User: An arginine juts from a helix in the middle of this site on 4-amino-4-deoxychorismate mutase from Streptomyces pseudovenezuelae. What suits a nanobody binding there?

Target: MTQQDELHRLRSELDTLDGTLLDTLRRRIDCGVRIARYKSRHGVPMMQPGRVNLVKERAARYAATHGLDETFLVNLYDAIITEMCRVEDLVMSRANQPSGDLR

Starting nanobody: QVQLVESGGGLVQAGASLRLSCAASGSLDKFSGYYMGWYRQAPGKQRELVAAISKRGSDINYADSVKGRFTISRDRAKNMVYLQMNSLKPEDTAVYYCNFREYTAYGRGDSWGQGTQVTVSS

Advisor: Every structure and binding effect here is computed, so however reasonable it looks, none is a measurement. Numbering runs sequentially along each chain, without an antibody scheme. Initially, the binder's CDR1 meets that arginine, the target's Arg86, while its CDR3 reaches from the target's Val52 to Asp89.

User: What happens with the binder's tyrosine 35 to glycine and arginine 101 to glutamate?

Advisor: Predicted affinity falls sharply. Tyr35, in CDR1, hydrogen-bonds to the target's Arg86 and rests against it and Leu90, while Arg101, in CDR3, grazes the target's Asp89. The candidate has no reliable pose. Losing the ring and bringing like charges together could both contribute.

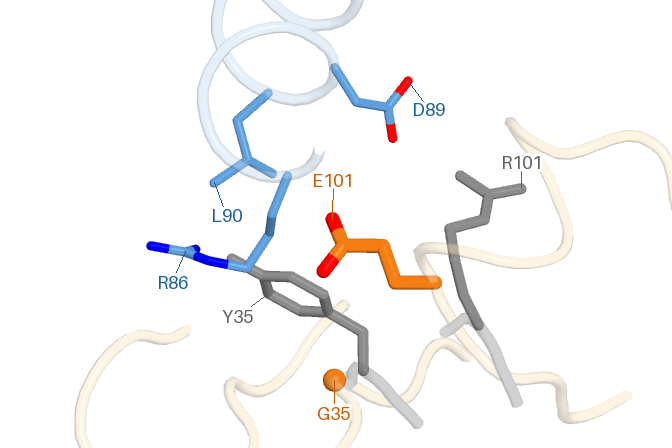
Tyrosine 35 to glycine and arginine 101 to glutamate, overlaid on the earlier pose near Arg86 and Asp89, with old side chains gray, new ones orange and target residues blue. Here and below, any dashes link polar atoms that lie close in one sampled model; only those that persist from model to model count as bonds in the text.

User: And tyrosine 106 to isoleucine with glycine 107 to isoleucine, both in CDR3?

Advisor: The modelled interaction gets much weaker. Tyr106 lies against the target's Val52 and Asn53, hydrogen-bonding to the latter, and Gly107 skims the target's Met47 and Cys85. No placement is convincing afterward. Isoleucine has no hydroxyl, and its branching may crowd the glycine's spot.

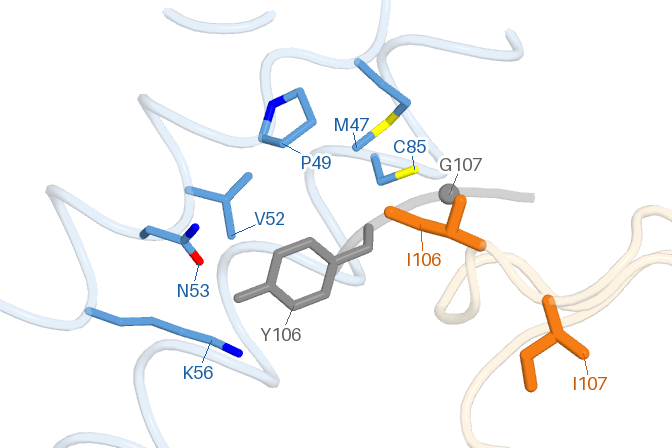
Isoleucines at 106 and 107, overlaid on the earlier pose near Met47, Val52 and Asn53.

User: What about aspartate 59 to serine, in CDR2, with glycine 107 to histidine?

Advisor: This is a far poorer predicted binder, with an uncertain position. Serine cannot keep Asp59's salt bridge to the target's Arg94. Histidine again adds bulk at 107, though either substitution could be responsible.

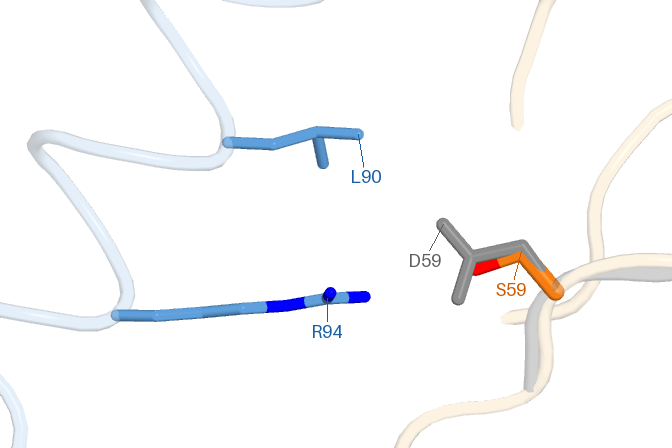
Aspartate 59 to serine, overlaid on the earlier pose near Leu90 and Arg94.

User: How about glycine 33 to serine, in CDR1, with asparagine 61 to leucine, in CDR2?

Advisor: Predicted affinity rises, making this the best design so far. Gly33 has no steady contact, whereas serine brushes the target's Thr82 and Arg86. Leucine trades a faint touch on the target's Arg94 for others on its Leu90 and Arg103. The binder's Arg101 gains a salt bridge to Asp89, and its Asp64 a backbone hydrogen bond to the target's Asp101. The benefit may therefore be indirect, and both substitutions carry forward.

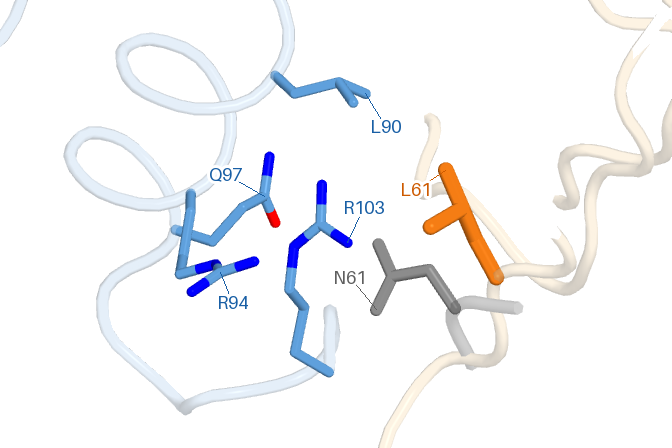
Asparagine 61 to leucine, near Leu90, Arg94 and Arg103.

User: From there, what of tyrosine 106 to glycine with arginine 108 to asparagine?

Advisor: The pair is expected to hurt badly. It removes the ring beside the target's Val52 and Asn53, along with the charge behind Arg108's salt bridge to the target's Asp89. No dependable pose emerges, perhaps because CDR3 loses its grip on both helices.

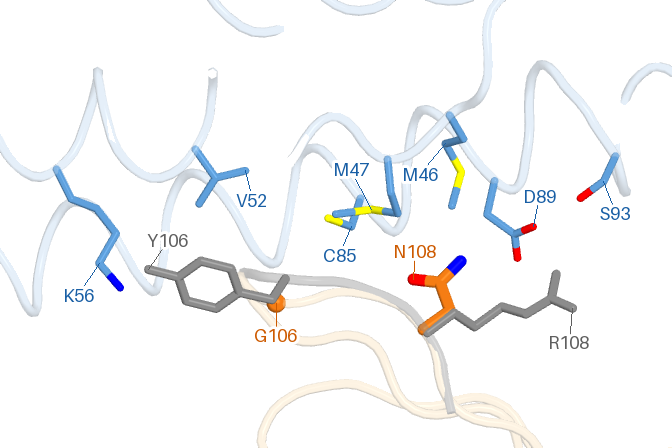
Tyrosine 106 to glycine and arginine 108 to asparagine, near Val52 and Asp89.

User: And leucine 61 to phenylalanine with tyrosine 103 to tryptophan?

Advisor: Predicted affinity drops steeply. In CDR3, tryptophan keeps Tyr103's packing against the target's Cys85, Arg86 and Asp89, and its hydrogen bond to Asp89. But the binder shifts: Phe61 makes no steady contact, Tyr35 stops packing against Arg86 and Leu90, and the framework's Leu49 leaves the target's Leu102. Larger rings may preserve a local fit while displacing other contacts.

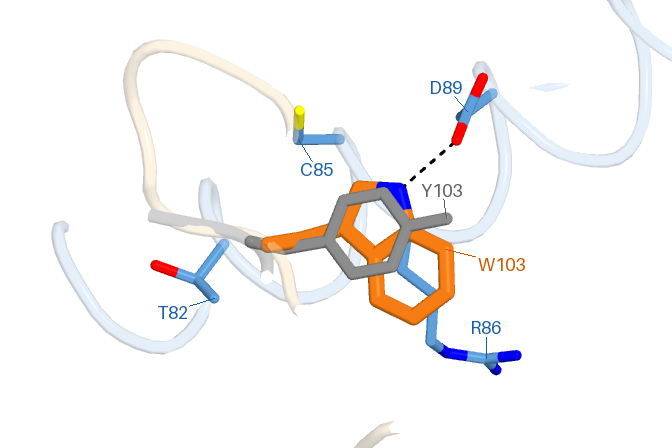
Tyrosine 103 to tryptophan, near Cys85, Arg86 and Asp89.

User: What about tyrosine 35 to tryptophan with alanine 105 to tryptophan?

Advisor: The modelled interaction weakens greatly. Ala105, in CDR3, nestles against the target's Ile81, with a backbone hydrogen bond to Thr82. Tryptophan may be too large there, and at 35 it removes the hydroxyl available to Arg86. The new arrangement is unresolved.

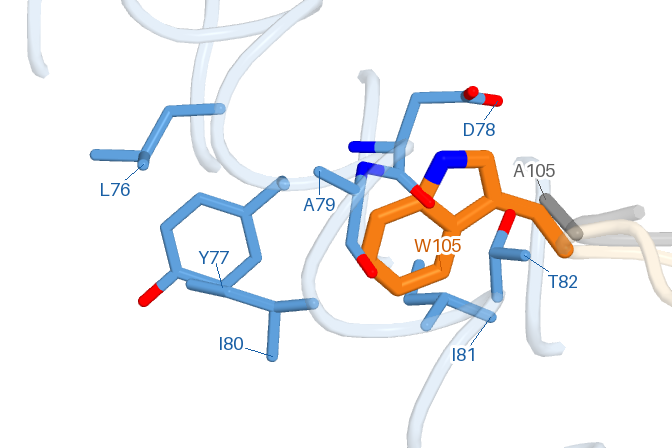
Alanine 105 to tryptophan, overlaid on the earlier pose near Asp78, Ile81 and Thr82.

User: And leucine 61 to valine with tyrosine 103 to methionine?

Advisor: The candidate is a much poorer predicted binder, without a trustworthy pose. Valine shortens a side chain that only grazes the target. Methionine offers neither Tyr103's flat ring nor its hydrogen bond to the target's Asp89, plausibly the greater loss.

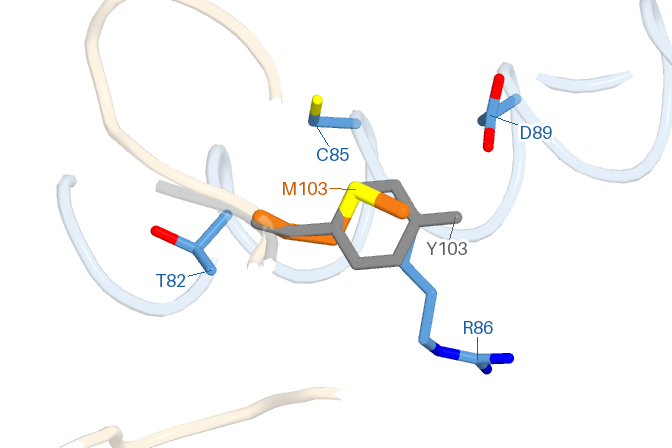
Tyrosine 103 to methionine, overlaid on the earlier pose near Cys85, Arg86 and Asp89.

User: How does threonine 104 to glutamine fare with tyrosine 106 to leucine?

Advisor: Predicted affinity falls a long way. Thr104, in CDR3, only brushes the target's Thr82 and Cys85, while leucine cannot supply Tyr106's hydrogen bond to Asn53. With the placement unclear, one inference is that hydrophobic bulk alone is insufficient at 106.

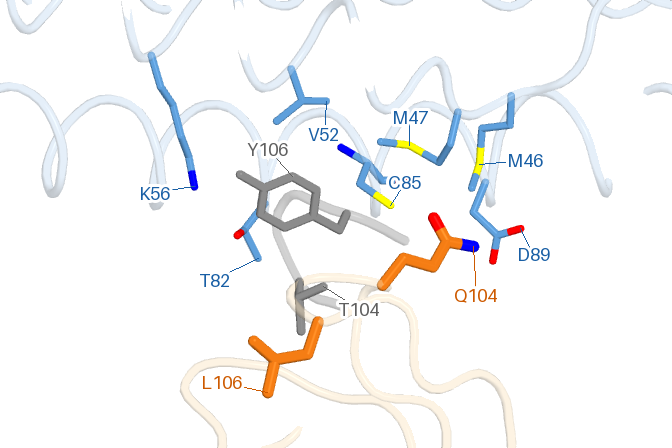
Threonine 104 to glutamine and tyrosine 106 to leucine, overlaid on the earlier pose near Val52, Thr82 and Cys85.

User: What about phenylalanine 31 to tyrosine with serine 33 to alanine, both in CDR1?

Advisor: Predicted affinity is essentially unchanged, so neither is kept. Neither ring at 31 makes steady contact, and Ala33 still grazes the target's Thr82, though no longer Arg86. The binder's Arg108 gains packing against Asp89 while its Asp64 loses the backbone hydrogen bond, changes that may offset each other.

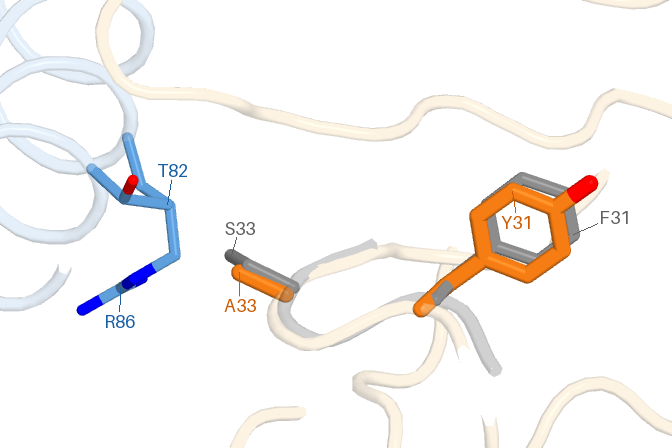
Phenylalanine 31 to tyrosine and serine 33 to alanine, near Thr82 and Arg86.

User: And phenylalanine 31 to tyrosine with alanine 105 to serine?

Advisor: The modelled interaction gets stronger, and this becomes the best design so far. Serine keeps alanine's contacts with the target's Ile81 and Thr82, adds hydrogen bonds to its Lys56 and Asp78, and packs against Asp78. A small hydroxyl suits these charged neighbours because it both donates and accepts hydrogen bonds. Tyr31 remains without steady contact, and Asp64's backbone bond goes again. The contacts suggest serine, but neither substitution appears alone, and both carry forward.

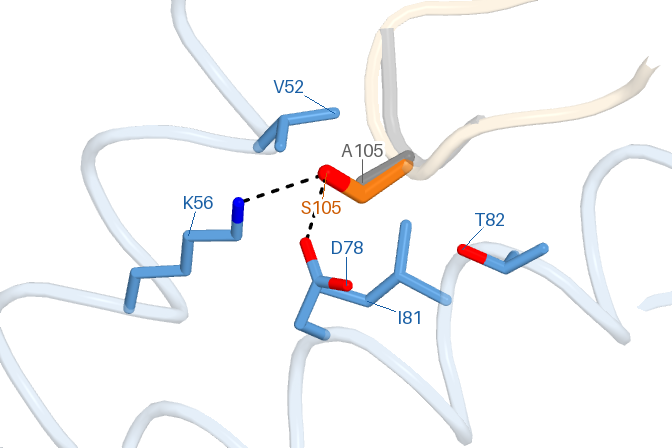
Alanine 105 to serine, near Lys56, Asp78, Ile81 and Thr82.

User: On that design, what about tyrosine 35 to methionine with threonine 104 to tyrosine?

Advisor: This is expected to hurt. Methionine still packs against the target's Arg86 and Leu90 but loses the hydrogen bond to Arg86, while Tyr104, like threonine, only skims Thr82 and Cys85. The binder shifts, its Asp59, Leu61 and Tyr62 gaining contacts with the target's Leu90, Arg94 and Gln97, respectively. These apparently fail to compensate.

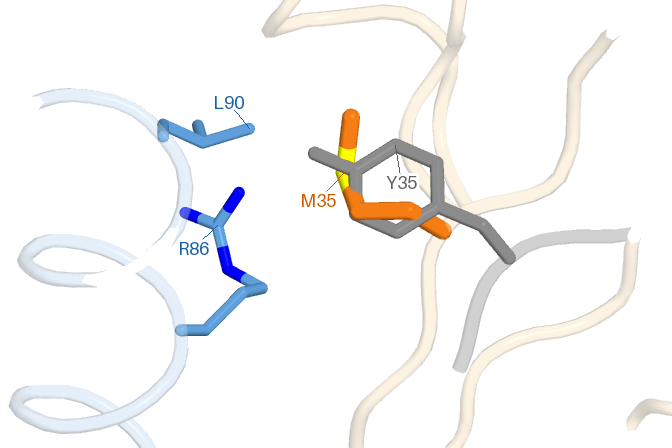
Tyrosine 35 to methionine, near Arg86 and Leu90.

User: And leucine 61 to glycine with tyrosine 103 to phenylalanine?

Advisor: Predicted affinity plunges, and no credible pose remains. Glycine gives up a light touch on the target's Leu90 and may loosen CDR2. Phenylalanine keeps the ring but lacks the hydroxyl for bonding to the target's Asp89.

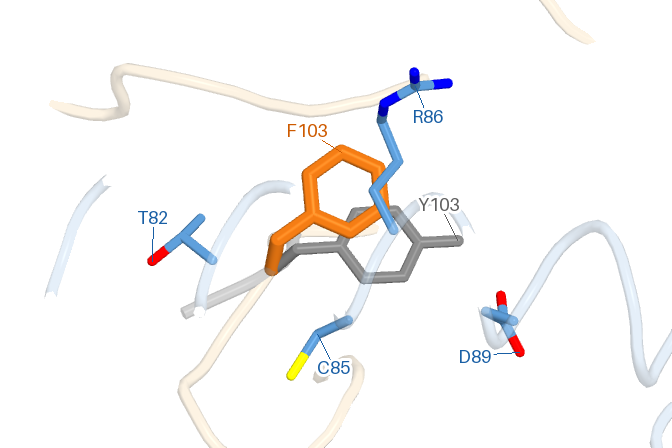
Tyrosine 103 to phenylalanine, overlaid on the earlier pose near Arg86 and Asp89.

User: What about tyrosine 103 to threonine with threonine 104 to tyrosine?

Advisor: The swap gives a far poorer predicted binder that cannot be placed reliably. Threonine has a hydroxyl but is probably too short to span the target's Cys85, Arg86 and Asp89. A ring one position along seems no replacement.

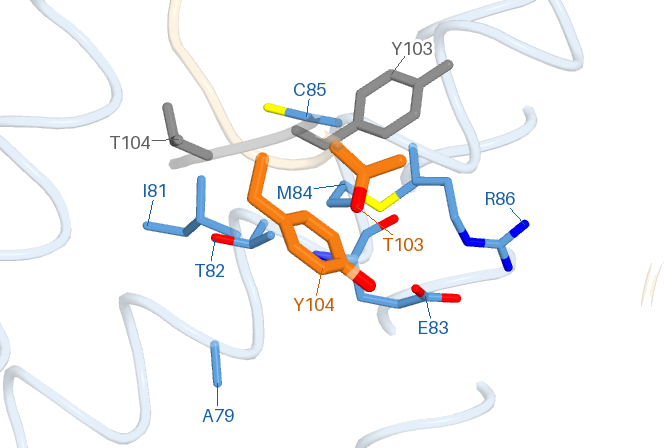
Tyrosine 103 to threonine and threonine 104 to tyrosine, overlaid on the earlier pose near Thr82, Cys85 and Arg86.

User: And tyrosine 103 to phenylalanine with serine 105 to threonine?

Advisor: The modelled interaction is much weaker, with its geometry in doubt. The hydroxyl at 103 is again missing, and threonine's extra methyl might crowd the space by the target's Asp78 and Ile81. Their effects cannot be separated.

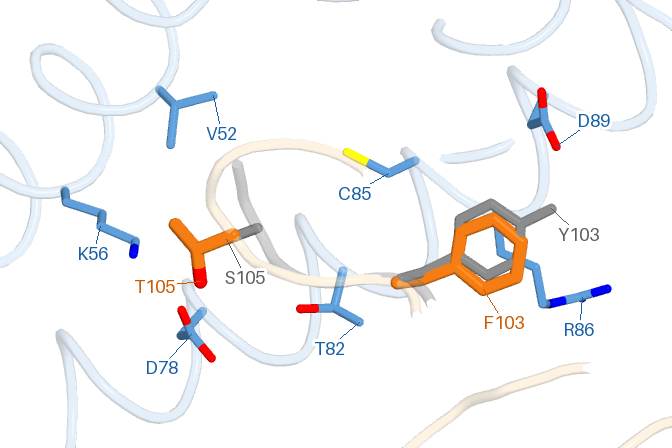
Tyrosine 103 to phenylalanine and serine 105 to threonine, overlaid on the earlier pose near Asp78 and Asp89.

User: What of arginine 101 to glutamate with tyrosine 103 to phenylalanine?

Advisor: Together they are expected to hurt severely, and no clear pose results. Both original residues engage the target's Asp89. Glutamate presumably turns a salt bridge into repulsion, while phenylalanine removes a hydrogen bond.

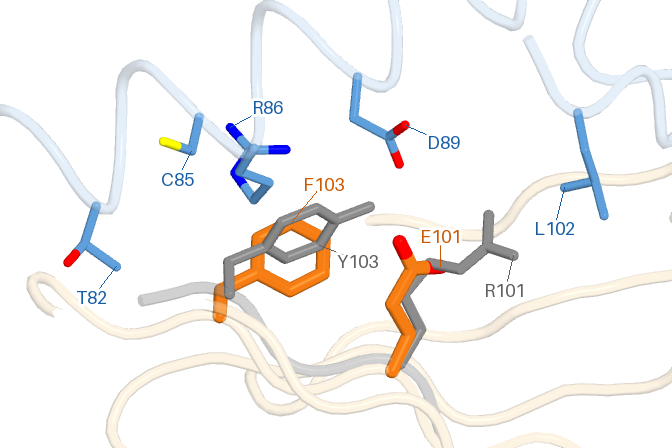
Arginine 101 to glutamate and tyrosine 103 to phenylalanine, overlaid on the earlier pose near Arg86 and Asp89.

User: Which design comes out best, and what does this target want?

Advisor: The design carrying Tyr31, Ser33, Leu61 and Ser105 is a far better predicted binder than the start, although confidence in its interface is only moderate.

Final nanobody: QVQLVESGGGLVQAGASLRLSCAASGSLDKYSSYYMGWYRQAPGKQRELVAAISKRGSDILYADSVKGRFTISRDRAKNMVYLQMNSLKPEDTAVYYCNFREYTSYGRGDSWGQGTQVTVSS

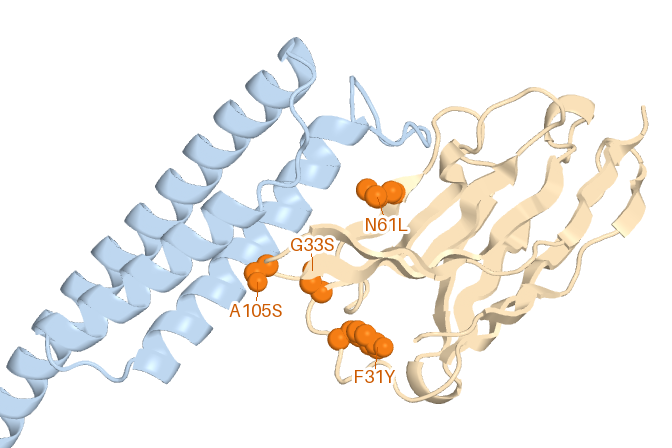
The final complex, with the target pale blue, the binder pale orange and side chains differing from the start as orange spheres.

The predictions favor complementary charges and tyrosines that both pack and hydrogen-bond. The target's Asp89 takes the binder's Arg101, Arg108 and Tyr103, whose ring also covers Cys85 and Arg86. The target's Arg86 takes the binder's Tyr35 and, in this design, a salt bridge from Asp59. The binder's Tyr106 meets the target's Val52 and Asn53, and its framework Tyr39 rests against Leu102. Binder position 105 suits a small polar side chain between the target's Lys56 and Asp78.

The predictions disfavor replacing the binder's tyrosines at 35, 103 and 106, putting negative charge at 101, or adding much bulk at 105 or 107. Because the substitutions come in pairs, each of these preferences remains an inference.